Scientist: The target is a DUF3872 domain-containing protein from Rikenellaceae, possibly just one domain of it: MCAGLLAAACSDGIEVRQEYSFKISTWPLPAEVAPGEEVEIRFTLEREGDYAGAEYGFSWVQTDGKGTLRDSRGMYYTDREEYELRVVPDLDVSDPLAWRFTLWYRPTGSDDPSLRFIVTDNFGQQQEAECSFRLVESDDTV

The starting minibinder is: QDEDDAYLRANGISVDEEDVQELLRQVREWLAYDRRQGISIEEGSPIYQALVRMYLEQLQRQQQQ

In silico complex, binder last:
Amino acid sequence: MCAGLLAAACSDGIEVRQEYSFKISTWPLPAEVAPGEEVEIRFTLEREGDYAGAEYGFSWVQTDGKGTLRDSRGMYYTDREEYELRVVPDLDVSDPLAWRFTLWYRPTGSDDPSLRFIVTDNFGQQQEAECSFRLVESDDTV
Amino acid sequence: QDEDDAYLRANGISVDEEDVQELLRQVREWLAYDRRQGISIEEGSPIYQALVRMYLEQLQRQQQQ
């Protein structure tokens, strides 16, 4: 905590604390998903400011269940591995305060999935969003 | 814009005006995002309807808590 705090306190330190804040969220998701059904997940990274030096890493964790996460080009993101957010092909930075991207989750096991989506910036700050789904069989019983 | 409001009311959904305006703003941002990805989007599309439905379902769940 020592050297970084001293540098921030000596020059423009106050501006650093609030100007790098961010949040990650998803567009509302269904509470129930059929087994094997792919779920489109729309993410928003809300940034308090447009800082040219900010860089972001993205990772995800399956705390319950099993499944896959892919992008629009068919690349699969390995559970618990961090990727530079800029590798996501759909990443849209046209609104500098609200970056948007899309990934697709598919449950592949039988347990209800629980997921954490994690964004870490190049200053060590971390934010996350969570979701879970109840697996329910498609309506075969008509 | 007016078509969006009509859609919500035609489906029997009653929400505060502030919530409706925020919903429509976010949906428009997501439609613009889809267009930038090369997806052709028309009002009333399955994508538009799904976004609206998911938001309203979550809002209703929050109001029941």

Where do they meet?

Colleague: The binder's second and third helices lie against target strands carrying Arg42, Phe43 and Arg100 to Thr102, and loops carrying Trp27, Pro28, Asp90, Asp92 and Ser94. All structures and outcomes here are computed, not measured. Each variant is compared with the template, the best design so far.

Scientist: What happens with Trp30Met and Ile47Thr in the binder?

Colleague: Computed binding goes down sharply. In the template, Trp30 on helix 2 packs against the target's Trp27, Arg42, Phe43 and Arg100, while Ile47 on helix 3 only grazes Arg42. The variant has no reliable pose. Losing the broad ring is the likelier cause, though the mutations come together.

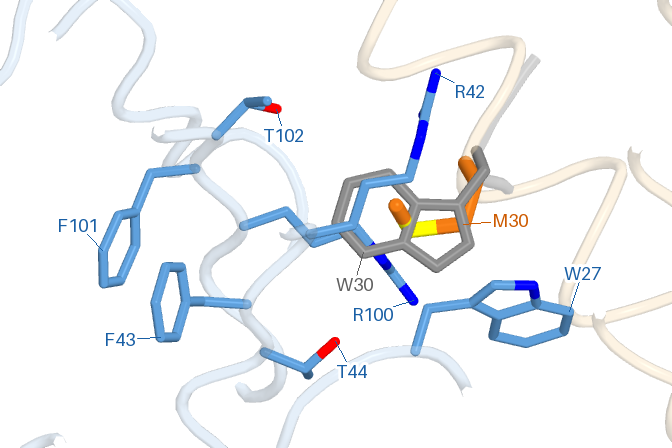
Trp30Met on the template's pose near target Trp27, Arg42 and Phe43, with the old side chain gray, the new one orange and target residues blue. These views use one predicted model apiece and draw its polar contacts as dashes; the text counts only contacts that most of the models share.

Scientist: And Tyr33Glu?

Colleague: It is predicted to destabilize the complex severely. Tyr33, on helix 2, packs against target Asp92, Arg100 and Phe101 and hydrogen bonds to Thr102 and the backbones of Asp90 and Thr102. Glutamate removes the ring and brings negative charge near those aspartates, which may explain why no clear pose emerges.

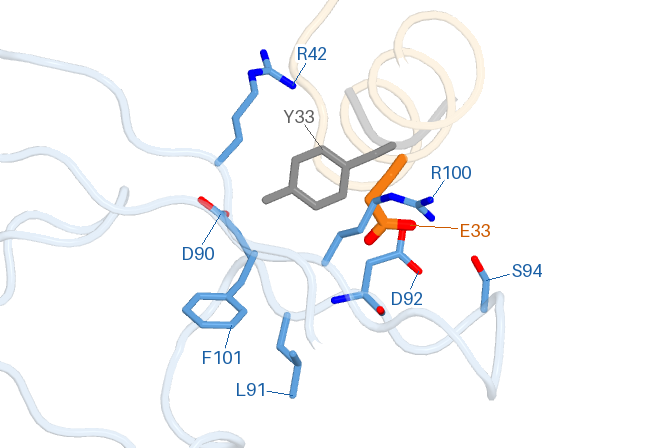
Tyr33Glu on the template's pose, with target Asp90, Asp92 and Arg100.

Scientist: How about Gln26Lys with Arg36Lys?

Colleague: Predicted binding is greatly reduced. On helix 2, Gln26 rests against target Trp27, and Arg36 forms a salt bridge with target Asp92 and a hydrogen bond with Ser94. Lysine keeps arginine's charge but lacks its flat, branched hydrogen-bonding group. The variant's placement is uncertain, and either mutation could be responsible.

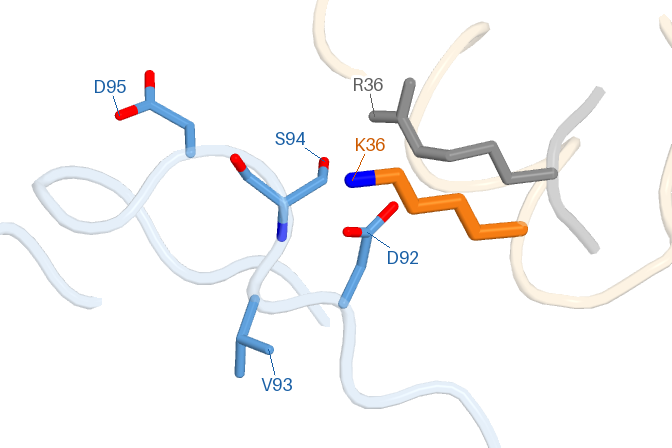
Arg36Lys on the template's pose, with target Asp92 and Ser94.

Scientist: What does Trp30Gln do alone?

Colleague: It is predicted to be strongly deleterious. With no dependable pose after this single mutation, tryptophan itself appears important. A slim, polar glutamine probably cannot replace its packing against the target's aromatic rings and arginines.

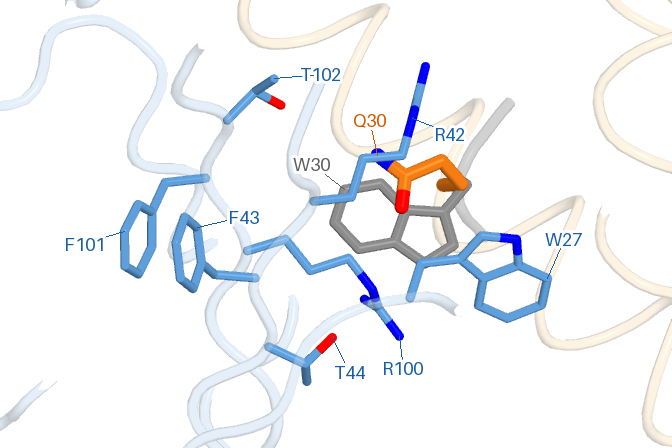
Trp30Gln on the template's pose, with target Trp27, Arg42, Phe43 and Arg100.

Scientist: And Trp30Ser together with Tyr33His?

Colleague: Computed binding goes far down. Both aromatic residues shrink, presumably leaving gaps where they meet target Arg100 and its neighbors. The binder has no well-defined position, and their separate effects cannot be told apart.

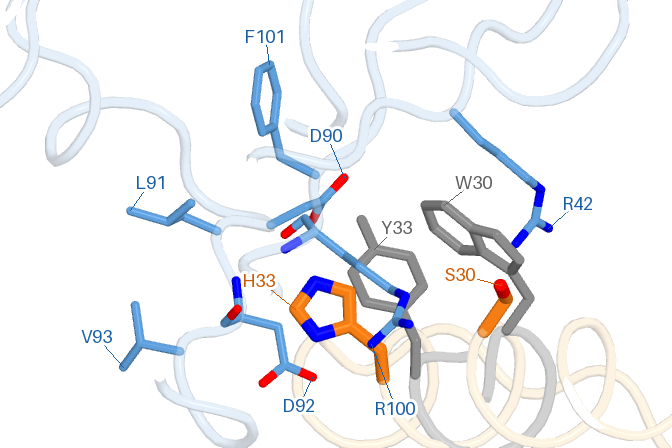
Tyr33His and Trp30Ser on the template's pose, with target Arg42, Asp90 and Arg100.

Scientist: What about Tyr33Arg with Tyr55Met?

Colleague: The pair is predicted to destabilize the complex greatly. Arginine might complement the target's aspartates, but it would also sit near target Arg100. Meanwhile, helix 3 loses the Tyr55 ring that lies against target Trp27 and Pro28. No trustworthy pose shows which matters more.

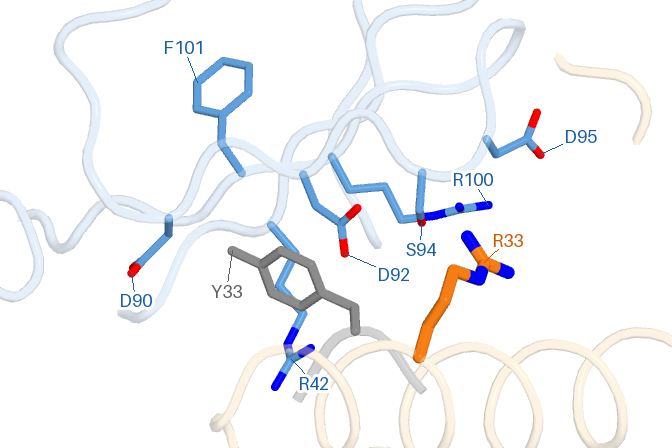
Tyr33Arg on the template's pose, with target Asp90, Asp92 and Arg100.

Scientist: How do Tyr33Gln and Ile47Leu fare?

Colleague: Predicted binding is much reduced. Glutamine can hydrogen bond but lacks tyrosine's reach and flat face, while leucine alters a marginal contact with target Arg42. I suspect position 33, but the binding mode is unresolved and neither mutation is isolated.

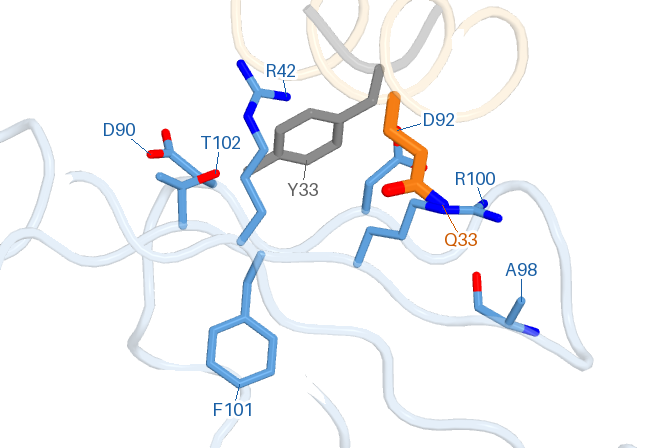
Tyr33Gln on the template's pose, with target Asp90, Phe101 and Thr102.

Scientist: And Leu23Phe with Trp30Asp?

Colleague: Together they are predicted to be highly deleterious, leaving no credible pose. Both original helix 2 residues touch target Trp27. Aspartate could attract the target's arginines but offers little packing surface, and phenylalanine may crowd the site, although its own effect is unknown.

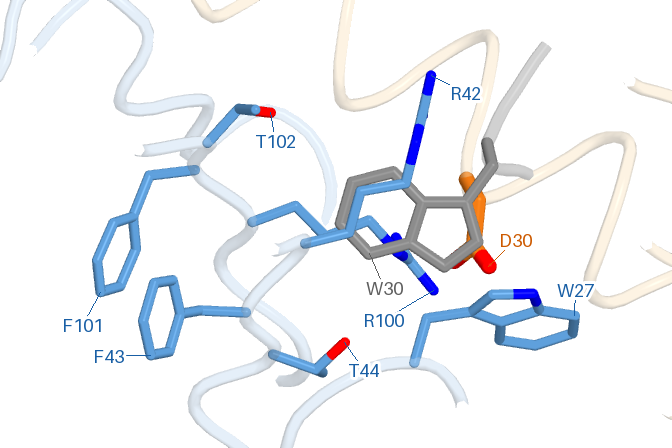
Trp30Asp on the template's pose, with target Trp27, Arg42 and Arg100.

Scientist: What comes of Asp16Glu and Ile47Met?

Colleague: Computed binding goes down. Binder position 16, in a loop, has no lasting target contact with either side chain. Methionine at 47 loses isoleucine's faint touch on target Arg42, but so small a difference hardly explains the result.

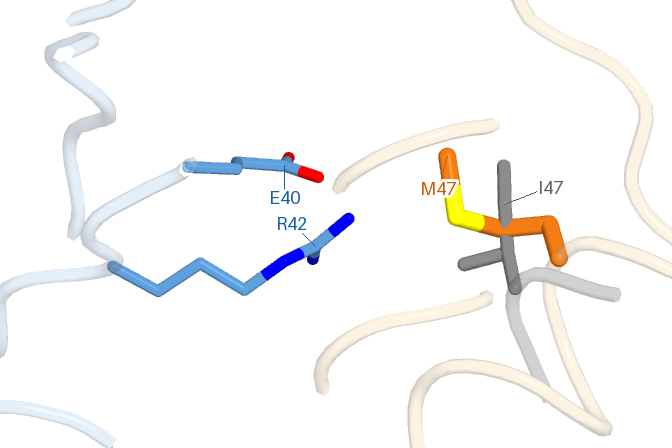
Ile47Met, with target Glu40 and Arg42.

Scientist: What about Asp34Asn?

Colleague: Predicted binding is reduced drastically. Asp34, on helix 2, forms a salt bridge with target Arg42. Asparagine is nearly the same size but neutral, and the pose becomes unreliable, suggesting that the negative charge matters.

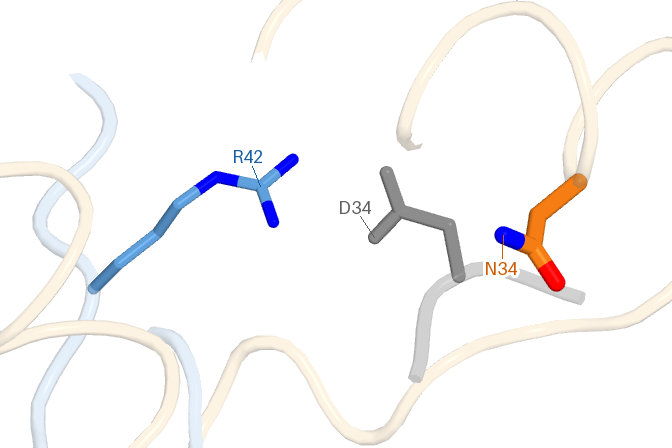
Asp34Asn on the template's pose, with target Arg42.

Scientist: And Trp30His?

Colleague: That is predicted to destabilize the complex substantially, with no settled placement. Histidine is aromatic but smaller and more polar. As with glutamine, it probably covers too little of the surface between target Trp27 and Arg100.

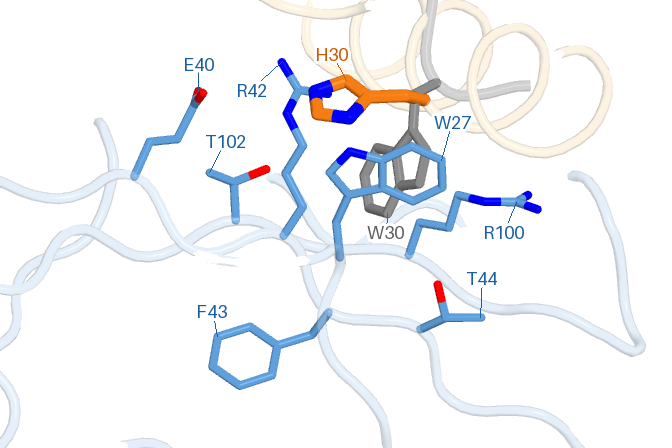
Trp30His on the template's pose, with target Trp27, Phe43 and Arg100.

Scientist: How does Tyr33Trp do?

Colleague: Computed binding goes down steeply, and the pose is again uncertain. Tryptophan keeps a ring but is bulkier and has no hydroxyl. Since glutamate also fares badly here, the spot by target Asp90 and Thr102 seems to favor tyrosine's particular shape and hydrogen bonding.

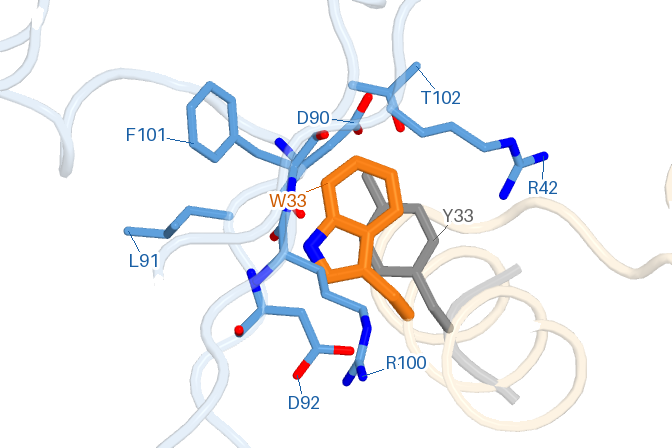
Tyr33Trp on the template's pose, with target Asp90, Phe101 and Thr102.

Scientist: What about Ile41Val?

Colleague: It is predicted to be beneficial, and this variant becomes the template. Neither side chain at this binder loop position touches the target consistently. Elsewhere, binder Arg25 is no longer close to target Arg100, which may ease repulsion, but the contacts do not show why the mutation has that effect.

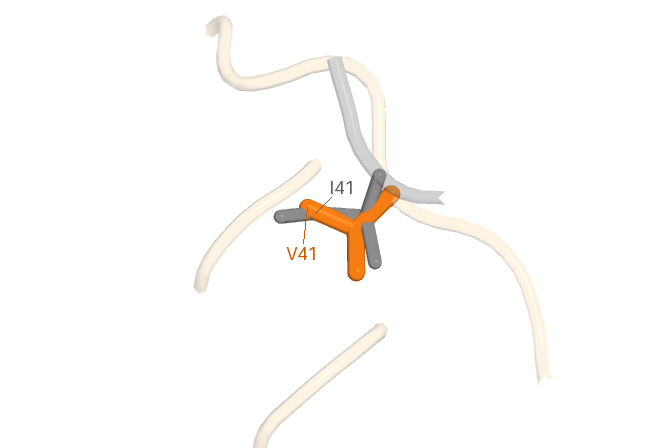
Ile41Val, with no target residue close enough to be drawn.

Scientist: And Tyr33Phe with Arg61Ile?

Colleague: Predicted binding is heavily reduced, with no convincing pose. Phenylalanine lacks tyrosine's hydrogen-bonding hydroxyl. In the current template, Arg61 on helix 3 hydrogen bonds to the backbone of target Leu29 and packs against Ala31, and isoleucine's side chain cannot make that bond. Either loss could matter.

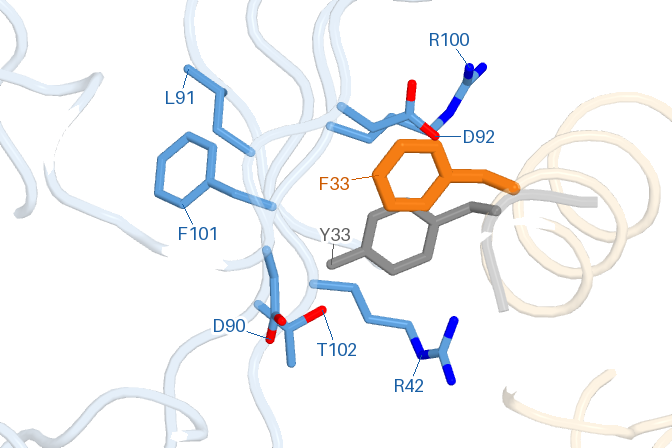
Tyr33Phe on the template's pose, with target Asp90, Phe101 and Thr102.

Scientist: What happens with Ile39Arg and Ala50Arg?

Colleague: Predicted binding is greatly improved, and both join Val41 in the template. Loop residue Ile39 makes no persistent contact, whereas Arg39 forms a salt bridge with target Asp90 and packs against Trp104, pairing its charge with an acid beside an aromatic ring. Position 50, on helix 3, has no stable contact before or after.

The pose also shifts. Binder Ile13 and Leu23 reach target Pro28, and Tyr33 hydrogen bonds to the side chain of target Asp90 instead of its backbone. Binder Leu51 loses its backbone hydrogen bond to target Trp27 and its packing on Arg42. Arg39 is the plausible driver, but no variant separates it from Arg50.

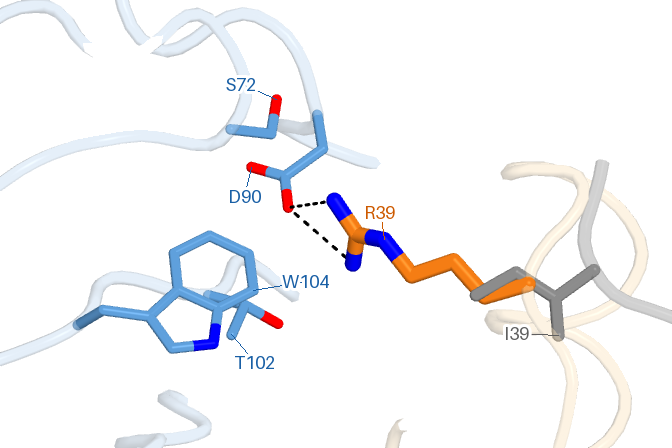
Ile39Arg, with target Asp90, Thr102 and Trp104.

Scientist: And Ile47Val with Leu51Ile?

Colleague: Computed binding goes down a long way, so the template stays. There, Ile47 packs along target Pro28, Leu29 and Pro30, but the shorter valine only brushes Arg42. Ile51 keeps leucine's packing on target Trp27 and adds a backbone hydrogen bond to it and contact with Arg42.

As the pose moves, binder Glu29 gains a salt bridge with target Arg100 and Met54 meets Pro28. However, binder Ile13 and Leu23 leave Pro28, and Val27 leaves target Trp27. The lost nonpolar packing seems to outweigh the gains, though neither mutation can be singled out.

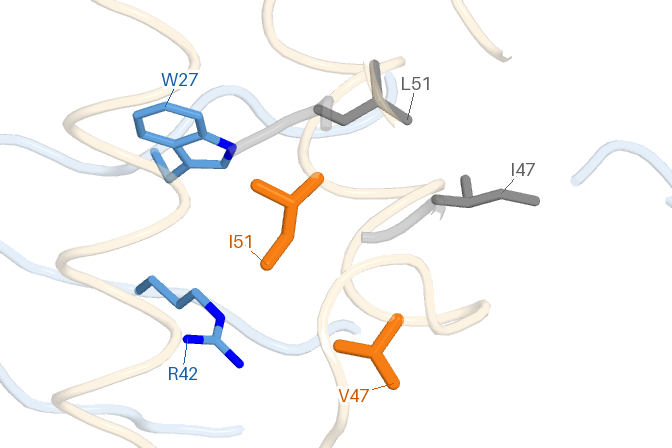
Ile47Val and Leu51Ile, with the template laid onto the variant's pose near target Trp27 and Arg42.

Scientist: Which design is best overall?

Colleague: The one carrying Ile39Arg, Ile41Val and Ala50Arg, whose predicted binding is far better than the start's, with a confidently modelled interface: QDEDDAYLRANGISVDEEDVQELLRQVREWLAYDRRQGRSVEEGSPIYQRLVRMYLEQLQRQQQQ

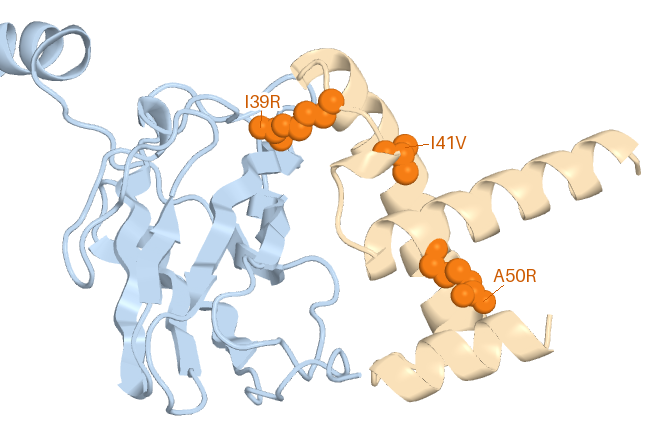
The final complex, with the target pale blue, the binder pale orange and the changed side chains as orange spheres.

Scientist: What does this target want from a binder?

Colleague: The predictions favor three helix 2 residues most clearly: Trp30 across the target's Trp27, Arg42, Phe43 and Arg100, Tyr33 hydrogen bonding to Asp90 and Thr102, and a negative Asp34 opposite Arg42. With evidence only from paired mutations, they also favor Arg36 and Arg39 facing target Asp92 and Asp90. Nonpolar binder residues Ile13, Leu23, Val27, Ile47 and Leu51 cover the target loop from Trp27 to Pro30.

The predictions argue against shrinking Trp30, replacing Tyr33 even with a larger ring, neutralizing Asp34, or giving up packing along that loop.